# A minibinder against a Mytilus craniofacial development protein 2-like target

The starting design was an 88-residue minibinder that laid two of its strands against strands of craniofacial development protein 2-like from Mytilus, possibly a single domain of that protein. All structures and binding effects described here were computed, and none was measured.

Target sequence: MPKSLLRVGGWNFRTKYEVGKTAQIEKEMLNYNIDILGISECWWTGYGSVITTNGQKIVYSGRKDNIHREVVAIIMNKQASKALIEWKHIGERLITARFHSKYVKLTLIQSYAPTNEADIETKTDFYEKFRSVMEGVHTHDVALVNGDLNAKVGR

Starting binder: MSLFEVDEIQFKGGKLIIFFDSGQKIEIFPKPSDSKGEKIEAEFDKESLTLTIIEKSKDGKTVREIITIEKPKNPDLIIISIKREELN

Structure prediction before any mutation:
């Protein structure tokens, strides 16, 4: 990947996901020259990857049941998609993607941490998975973790 | 119109954690080498919202990461620009 400047976006949870939001997100990525965009609260279930007509790649991870909540996704432009080394779906709250770079590799971790009001089992399960992901991050990767304030509660 | 202000900054264990009053969090950290660990120098400028990280690998190469947090007009977006350059 020859690009010396990489722009990584995070989608704010202020608006509920709606039909047509994917096209809006693609437009914003072009408007702001965003290479990689992390999103939470998508409408999808299960996990998978798709390529849009403009060559963007979307990887997503959500619930296995038909409940359309707690979904994480990463959207990549064409250049970032070509730099993608691997990605991993880790339940509805955690998705990772690793990218080539000239000097160091980048790992993006998109997370949707439980709220402070969630029960202890839900919080414990999330942080155990998060710790496992962080232990698996390759040596010398720059890691970006995109998440919410709920992760401020101690482990 | 700004959707977020920096609420708290923590620099701990070689990582930078930025909390926003919007509820979003950004964690930035390089993982140290398996050997002796790498010197990691980090400086955050709150006025420009720019983090500069200097990392030295065990092969002697020095890399500067410049990470800028940008506030676009779209209230739903936070943009992080990452620039990498090799220092010798």
């Amino acid at each position: 990947m020859p690009k010396s400047l990489l722009r990584v976006g995070g989608w704010n949870f202020r608006t509920k996901y709606e039909v047509g939001k994917t096209a809006q997100i693609e437009k914003e990525m072009l408007n702001y020259n965003i290479d990689i965009l992390g999103i939470s609260e998508c409408w999808w279930t299960g996990y998978g990857s798709v390529i849009t007509t403009n060559g963007q790649k979307i990887v997503y991870s959500g619930r296995k049941d038909n409940i359309h909540r707690e979904v994480v996704a990463i959207i990549m432009n064409k250049q970032a998609s070509k730099a993608l080394i691997e990605w991993k779906h880790i339940g509805e709250r955690l998705i990772t993607a690793r990218f080539h770079s000239k000097y160091v590799k980048l790992t993006l971790i998109q997370s949707y941490a439980p709220t402070n009001e969630a029960d202890i089992e839900t919080k414990t399960d999330f942080y155990e998975k998060f710790r496992s992901v962080m232990e698996g991050v390759h040596t010398h990767d720059v890691a970006l973790v995109n998440g919410d304030l709920n992760a401020k509660v101690g482990r | 119109m700004s959707l977020f202000e920096v609420d708290e900054i923590q620099f701990k264990g070689g990582k930078l954690i930025i909390f926003f009053d919007s509820g979003q969090k950004i964690e930035i950290f390089p993982k140290p080498s398996d050997s002796k660990g790498e010197k990691i120098e980090a400086e955050f400028d709150k006025e420009s919202l720019t983090l500069t990280i200097i990392e030295k690998s065990k092969d002697g190469k020095t890399v500067r990461e410049i990470i800028t947090i940008e506030k676009p007009k779209n209230p739903d977006l936070i943009i992080i620009s990452i620039k990498r350059e090799e220092l010798n």

Binder strand 7 made backbone hydrogen bonds with target S4, L6, V8 and G10, while its L77 and I79 side chains rested against target Y32 and I34. Binder strand 3 lay along target A143 to N146, with its F29 reaching target M134.

## Strand 7 and its surroundings

The first variant combined F20Y, V63F and S81Y. Of the old residues, only S81 had a steady contact, a hydrogen bond to target R7. Together the edits were predicted to destabilize the complex severely. No reliable pose emerged, and the blame could not be assigned to any one edit.

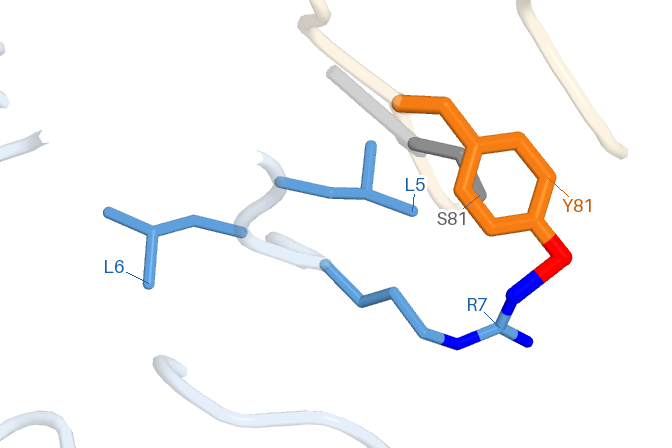
S81Y near target L5, L6 and R7, with the old side chain gray, the new one orange and target residues blue. These views use one predicted model apiece and draw its polar contacts as dashes; the text follows the consensus of the predictions, so the two can differ.

D76T changed a loop residue that lay against target W11 and shared a backbone hydrogen bond with target N12. Computed binding was essentially unchanged, and the edit was set aside. Threonine hydrogen-bonded to W11 instead, apparently an even trade.

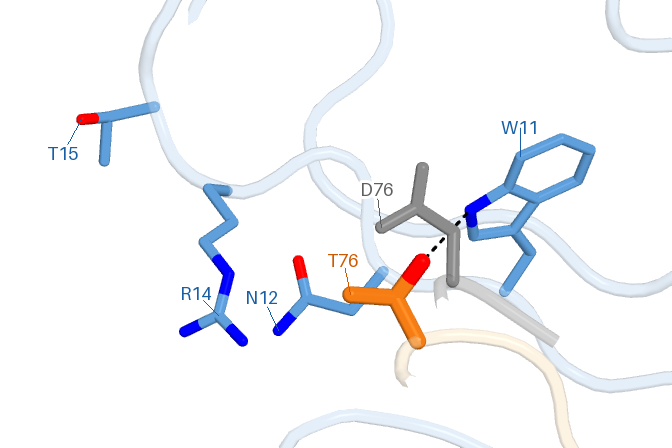
D76T beside target W11, N12 and R14.

E55D shortened a strand 5 residue with no steady target contact. It was predicted to weaken binding, and no dependable pose was found. The contacts did not explain this.

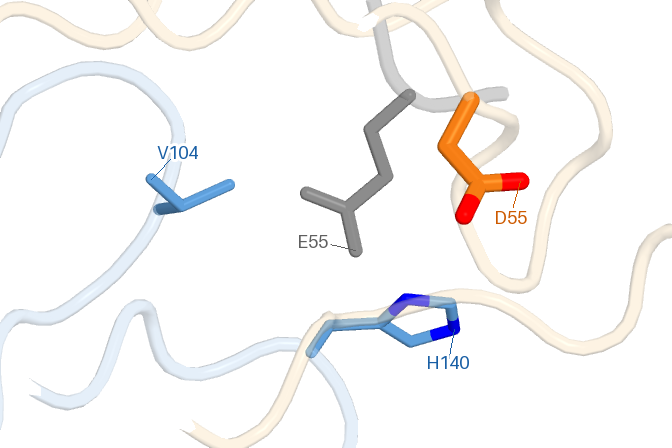
E55D, laid onto the earlier pose, with target V104 and H140.

P75Y replaced a loop proline that only grazed target N12 and R14. Computed binding held level, so the starting design stayed. Tyrosine packed against target W11, E28 and Y32 and hydrogen-bonded to E28, but binder D76 lost its packing on W11, perhaps cancelling the gain.

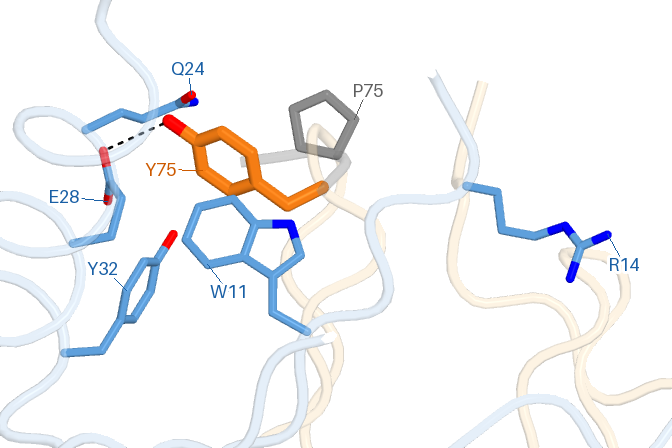
P75Y among target W11, E28 and Y32.

R84A trimmed an arginine that lay against target Y103 and V104 and made a backbone hydrogen bond with target S4. This variant was predicted to bind more tightly and became the best design so far. Alanine touched target L5 and Y103, and its backbone bonded to target K3. Binder I82 gained contacts with target L5 and L106, and binder I78 with target G10, although binder S81 lost its bond to target R7. Removing a long, charged side chain may have let the strand settle closer.

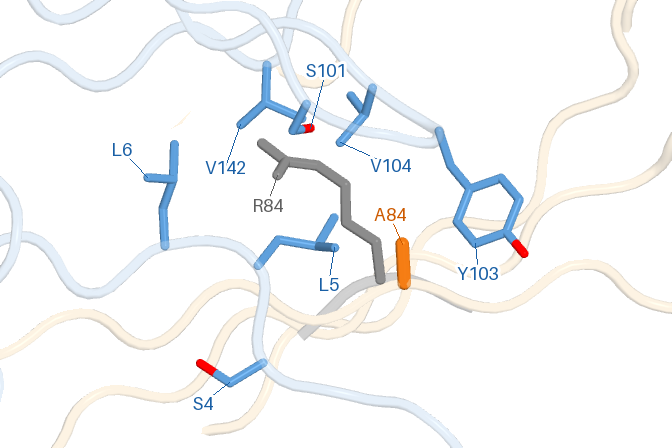
R84A near target S4, L5, Y103 and V104.

## Strands 6 and 7

On the R84A design, I66R replaced a strand 6 isoleucine that touched target P2. Predicted binding scarcely moved, and the edit was not kept. Arginine found no steady partner, and contacts near the target's N-terminus reshuffled, suggesting that the P2 contact mattered little.

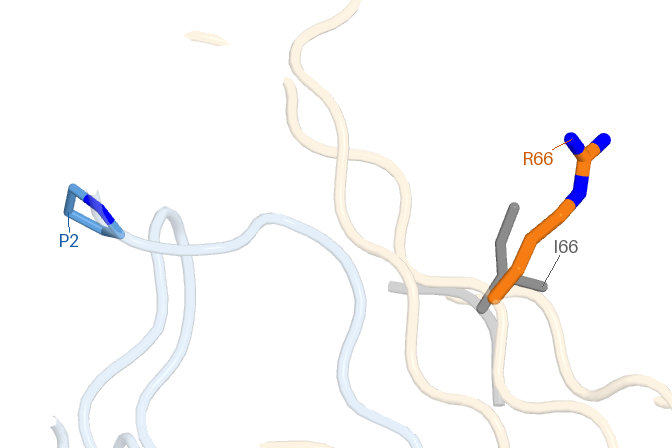
I66R beside target P2.

I80D altered a residue that packed against target L144 and paired its backbone with target V8. Computed binding went down sharply, leaving no trustworthy pose. A likely cause was the cost of stripping water from a charged carboxylate among nonpolar neighbors.

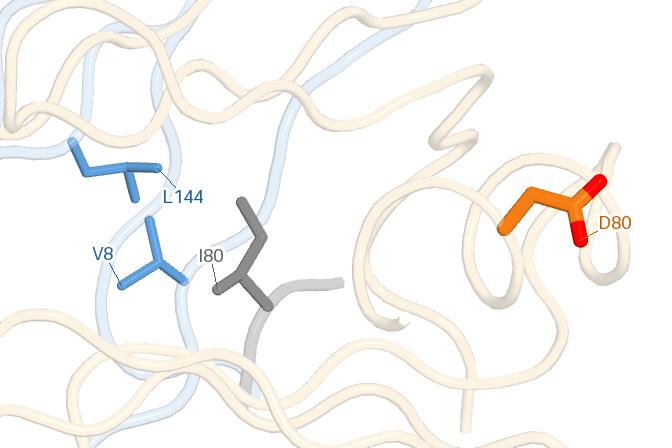
I80D, laid onto the earlier pose, with target V8 and L144.

L77V shortened a leucine resting on target W11 and Y32. It was predicted to weaken binding greatly. Valine still touched W11 but not Y32, and binder F29, I78 and A84 each lost a packing contact. Leucine's extra reach probably seated the binder against both aromatic rings.

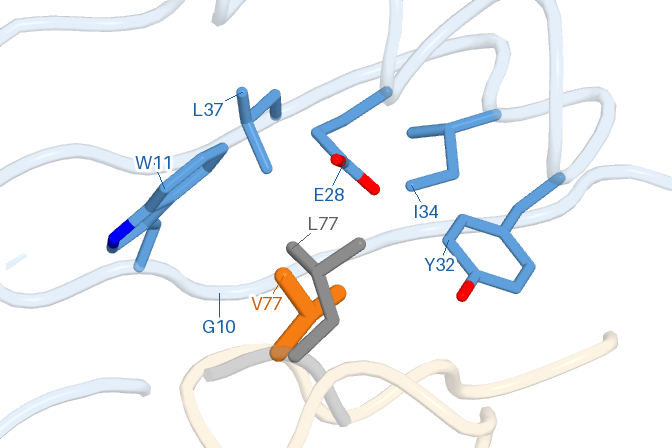
L77V near target W11, Y32 and I34.

## Outside the main contact surface

Q10E added a negative charge on strand 1, where glutamine had no steady target contact. The edit was predicted to stabilize the complex and joined R84A in the best design so far. Glutamate had no steady partner either, so direct contacts did not account for the gain.

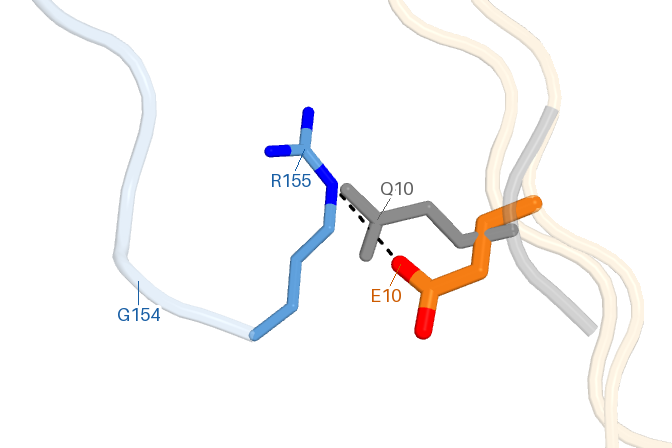
Q10E with target G154 and R155.

E55D was tried again on this new background, where E55 still made no steady contact. Once more, computed binding went down. Aspartate gained no partner, while binder I78 and A84 lost packing on target G10 and L5. The effect may have passed through the binder's own fold, since aspartate suits strands less well than glutamate.

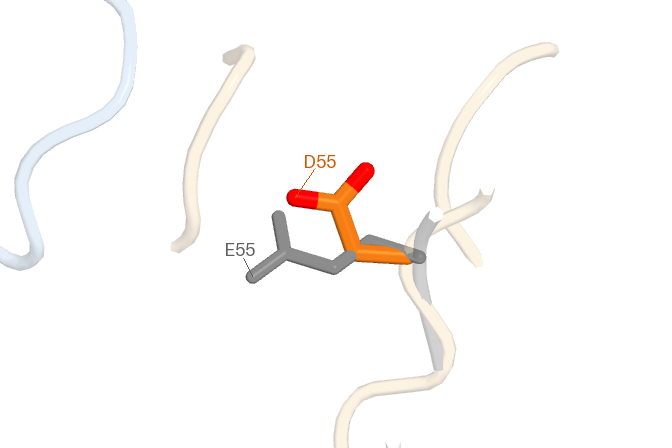
E55D, with no target residue close enough to draw.

## Strand 3 and the neighboring strand 7

E27D, F29E and E86D came together. E27 had packed and paired its backbone with target V145, F29 had covered target M134, A143 and V145, and E86 had touched target Y103. The variant was predicted to bind more weakly. Both aspartates kept their predecessors' contacts, but E29 retained only the backbone bond to A143. Losing an aromatic ring from a nonpolar patch was a plausible cause, though no variant isolated it.

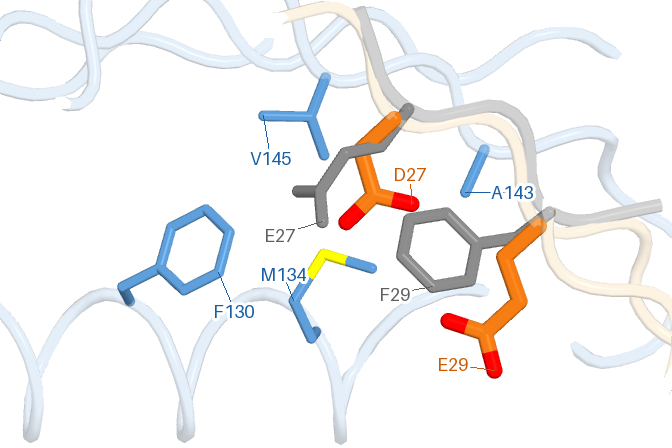
F29E and E27D near target F130, M134, A143 and V145.

Another variant combined Q24F, I78Q and K83V. Q24 had hydrogen-bonded to target N12 and N146, I78 had packed and paired with target G10, and K83 had lain against target K3 and S4. The set was predicted to destabilize the complex. F24 packed along target N146 to D148 without those hydrogen bonds, Q78 kept only its backbone bond, and V83 made just glancing contact. Binder K25 also lost its backbone bond to target G147. Any of these losses could have contributed.

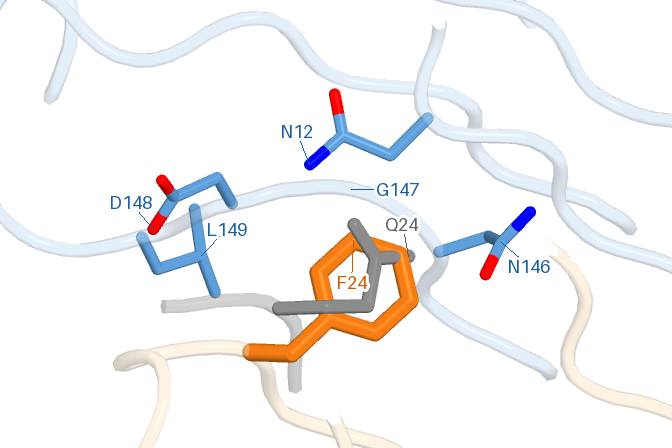
Q24F near target N12, N146, G147 and D148.

F29Y added a hydroxyl to the ring covering target M134, A143 and V145. Computed binding stayed about the same, and phenylalanine was retained. Tyrosine preserved all those contacts, suggesting that either ring suited the patch.

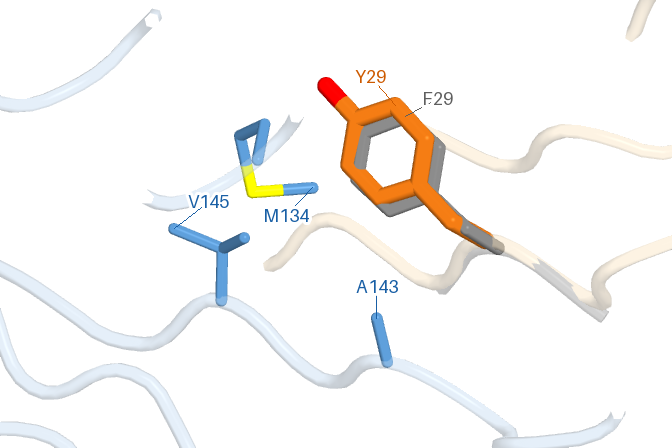
F29Y against target M134, A143 and V145.

K25P replaced a lysine that touched target L149 and made a backbone hydrogen bond with target G147. It was predicted to weaken binding. Proline held neither contact, probably because it lacks a backbone NH and fits poorly into a paired strand.

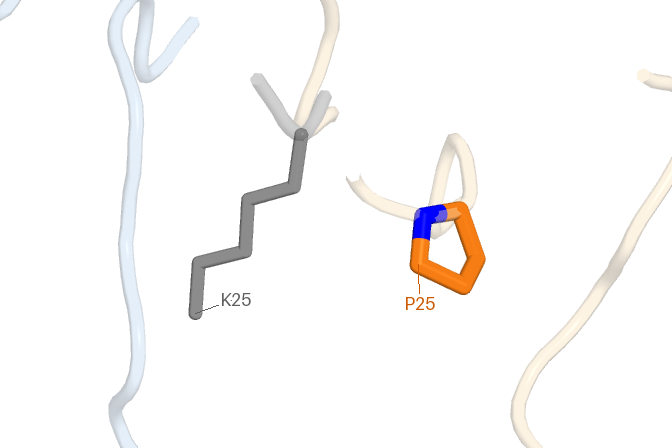
K25P, with the old binder laid onto the new pose and no target residue close enough to draw.

I79Q changed an isoleucine nestled among target R7, Y32 and I34. Computed binding fell steeply, and no convincing pose remained. A polar amide was presumably a poor substitute in this largely nonpolar site.

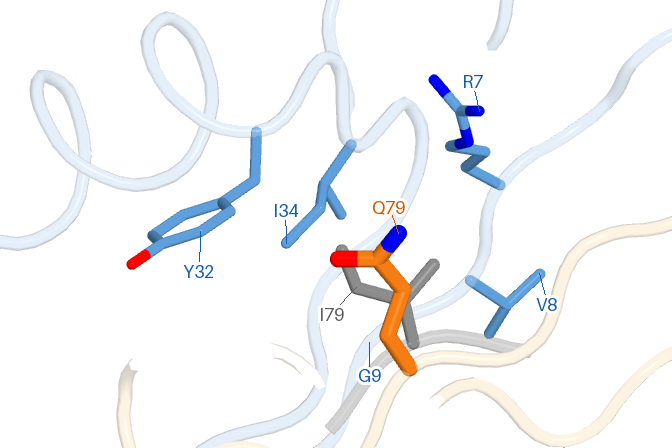
I79Q among target R7, Y32 and I34.

E27I, P30Y and I80S were made together. E27 had packed and paired with target V145, P30 had only brushed target D141 and V142, and I80 had packed on target L144 while pairing with target V8. The combination was predicted to strengthen binding greatly and became the best design so far. I27 kept both V145 contacts, now with a nonpolar, strand-favoring side chain. Y30 packed against target H140 and D141 and hydrogen-bonded to H140, while S80 kept only the backbone bond. No edit could be credited alone, but L144 packing from position 80 was evidently dispensable here, which pointed to charge as the earlier problem with I80D.

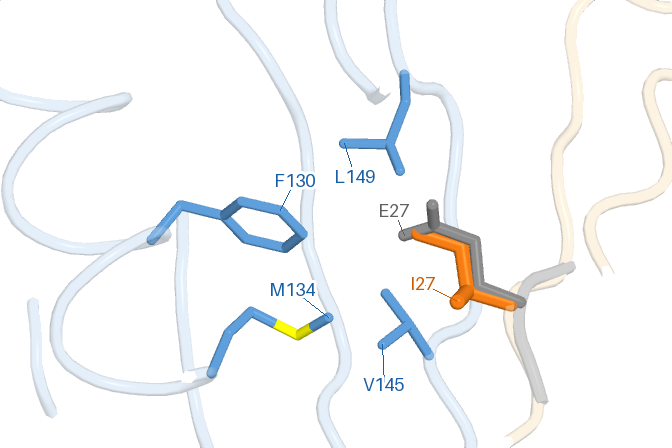
E27I near target F130, M134, V145 and L149.

I27P then replaced the new isoleucine, which packed and paired with target V145. This variant was predicted to bind far more weakly. The pose shifted, proline touched target L144 instead, and binder K25 lost its bond to target G147. New contacts from binder F11 and K12 to target M134 and E135 did not compensate. Glutamate, aspartate and isoleucine had all kept the V145 backbone bond, so proline probably disrupted the strand pairing.

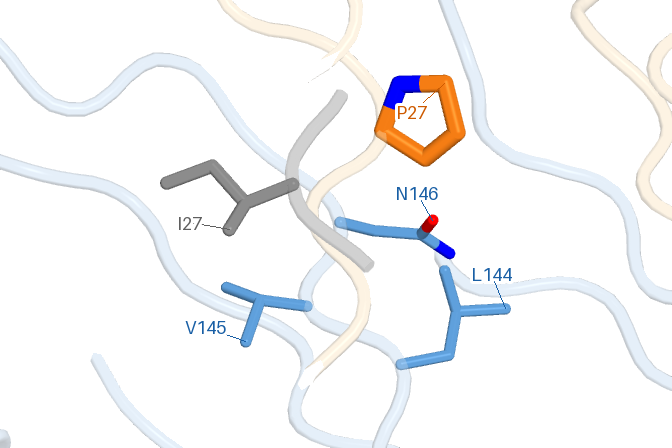
I27P near target L144, V145 and N146, with the old binder laid onto the new pose.

## The whole interface

The best design overall carried Q10E, E27I, P30Y, I80S and R84A. It was predicted to bind far more tightly than the start, with a confidently modelled interface.

Final binder: MSLFEVDEIEFKGGKLIIFFDSGQKIIIFYKPSDSKGEKIEAEFDKESLTLTIIEKSKDGKTVREIITIEKPKNPDLIISSIKAEELN

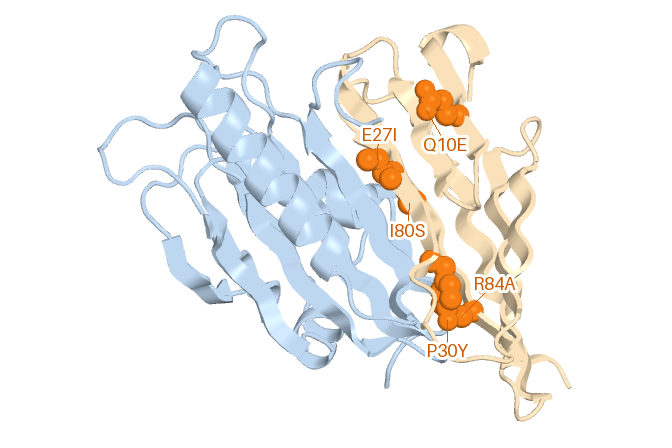
The final complex, with the target pale blue, the binder pale orange and the changed side chains as orange spheres.

The predictions favored a binder that paired two strands with the target: strand 3 along target D141 to G147, and strand 7 along target L6 to G10. On strand 7, they favored leucine at binder position 77 to span target W11 and Y32, a nonpolar residue at 79 against target Y32 and I34, an uncharged residue at 80, and a small one at 84 beside target Y103. On strand 3, either phenylalanine or tyrosine served at 29 over target M134 and A143. Isoleucine at 27 against target V145 and tyrosine at 30 against target H140 were favored as part of a set with serine at 80. Away from the interface, glutamate was preferred at 10 and 55, for reasons the contacts left open.

The predictions argued against proline at binder position 25 or 27, a shorter valine at 77, a polar glutamine at 79 and a negative charge at 80.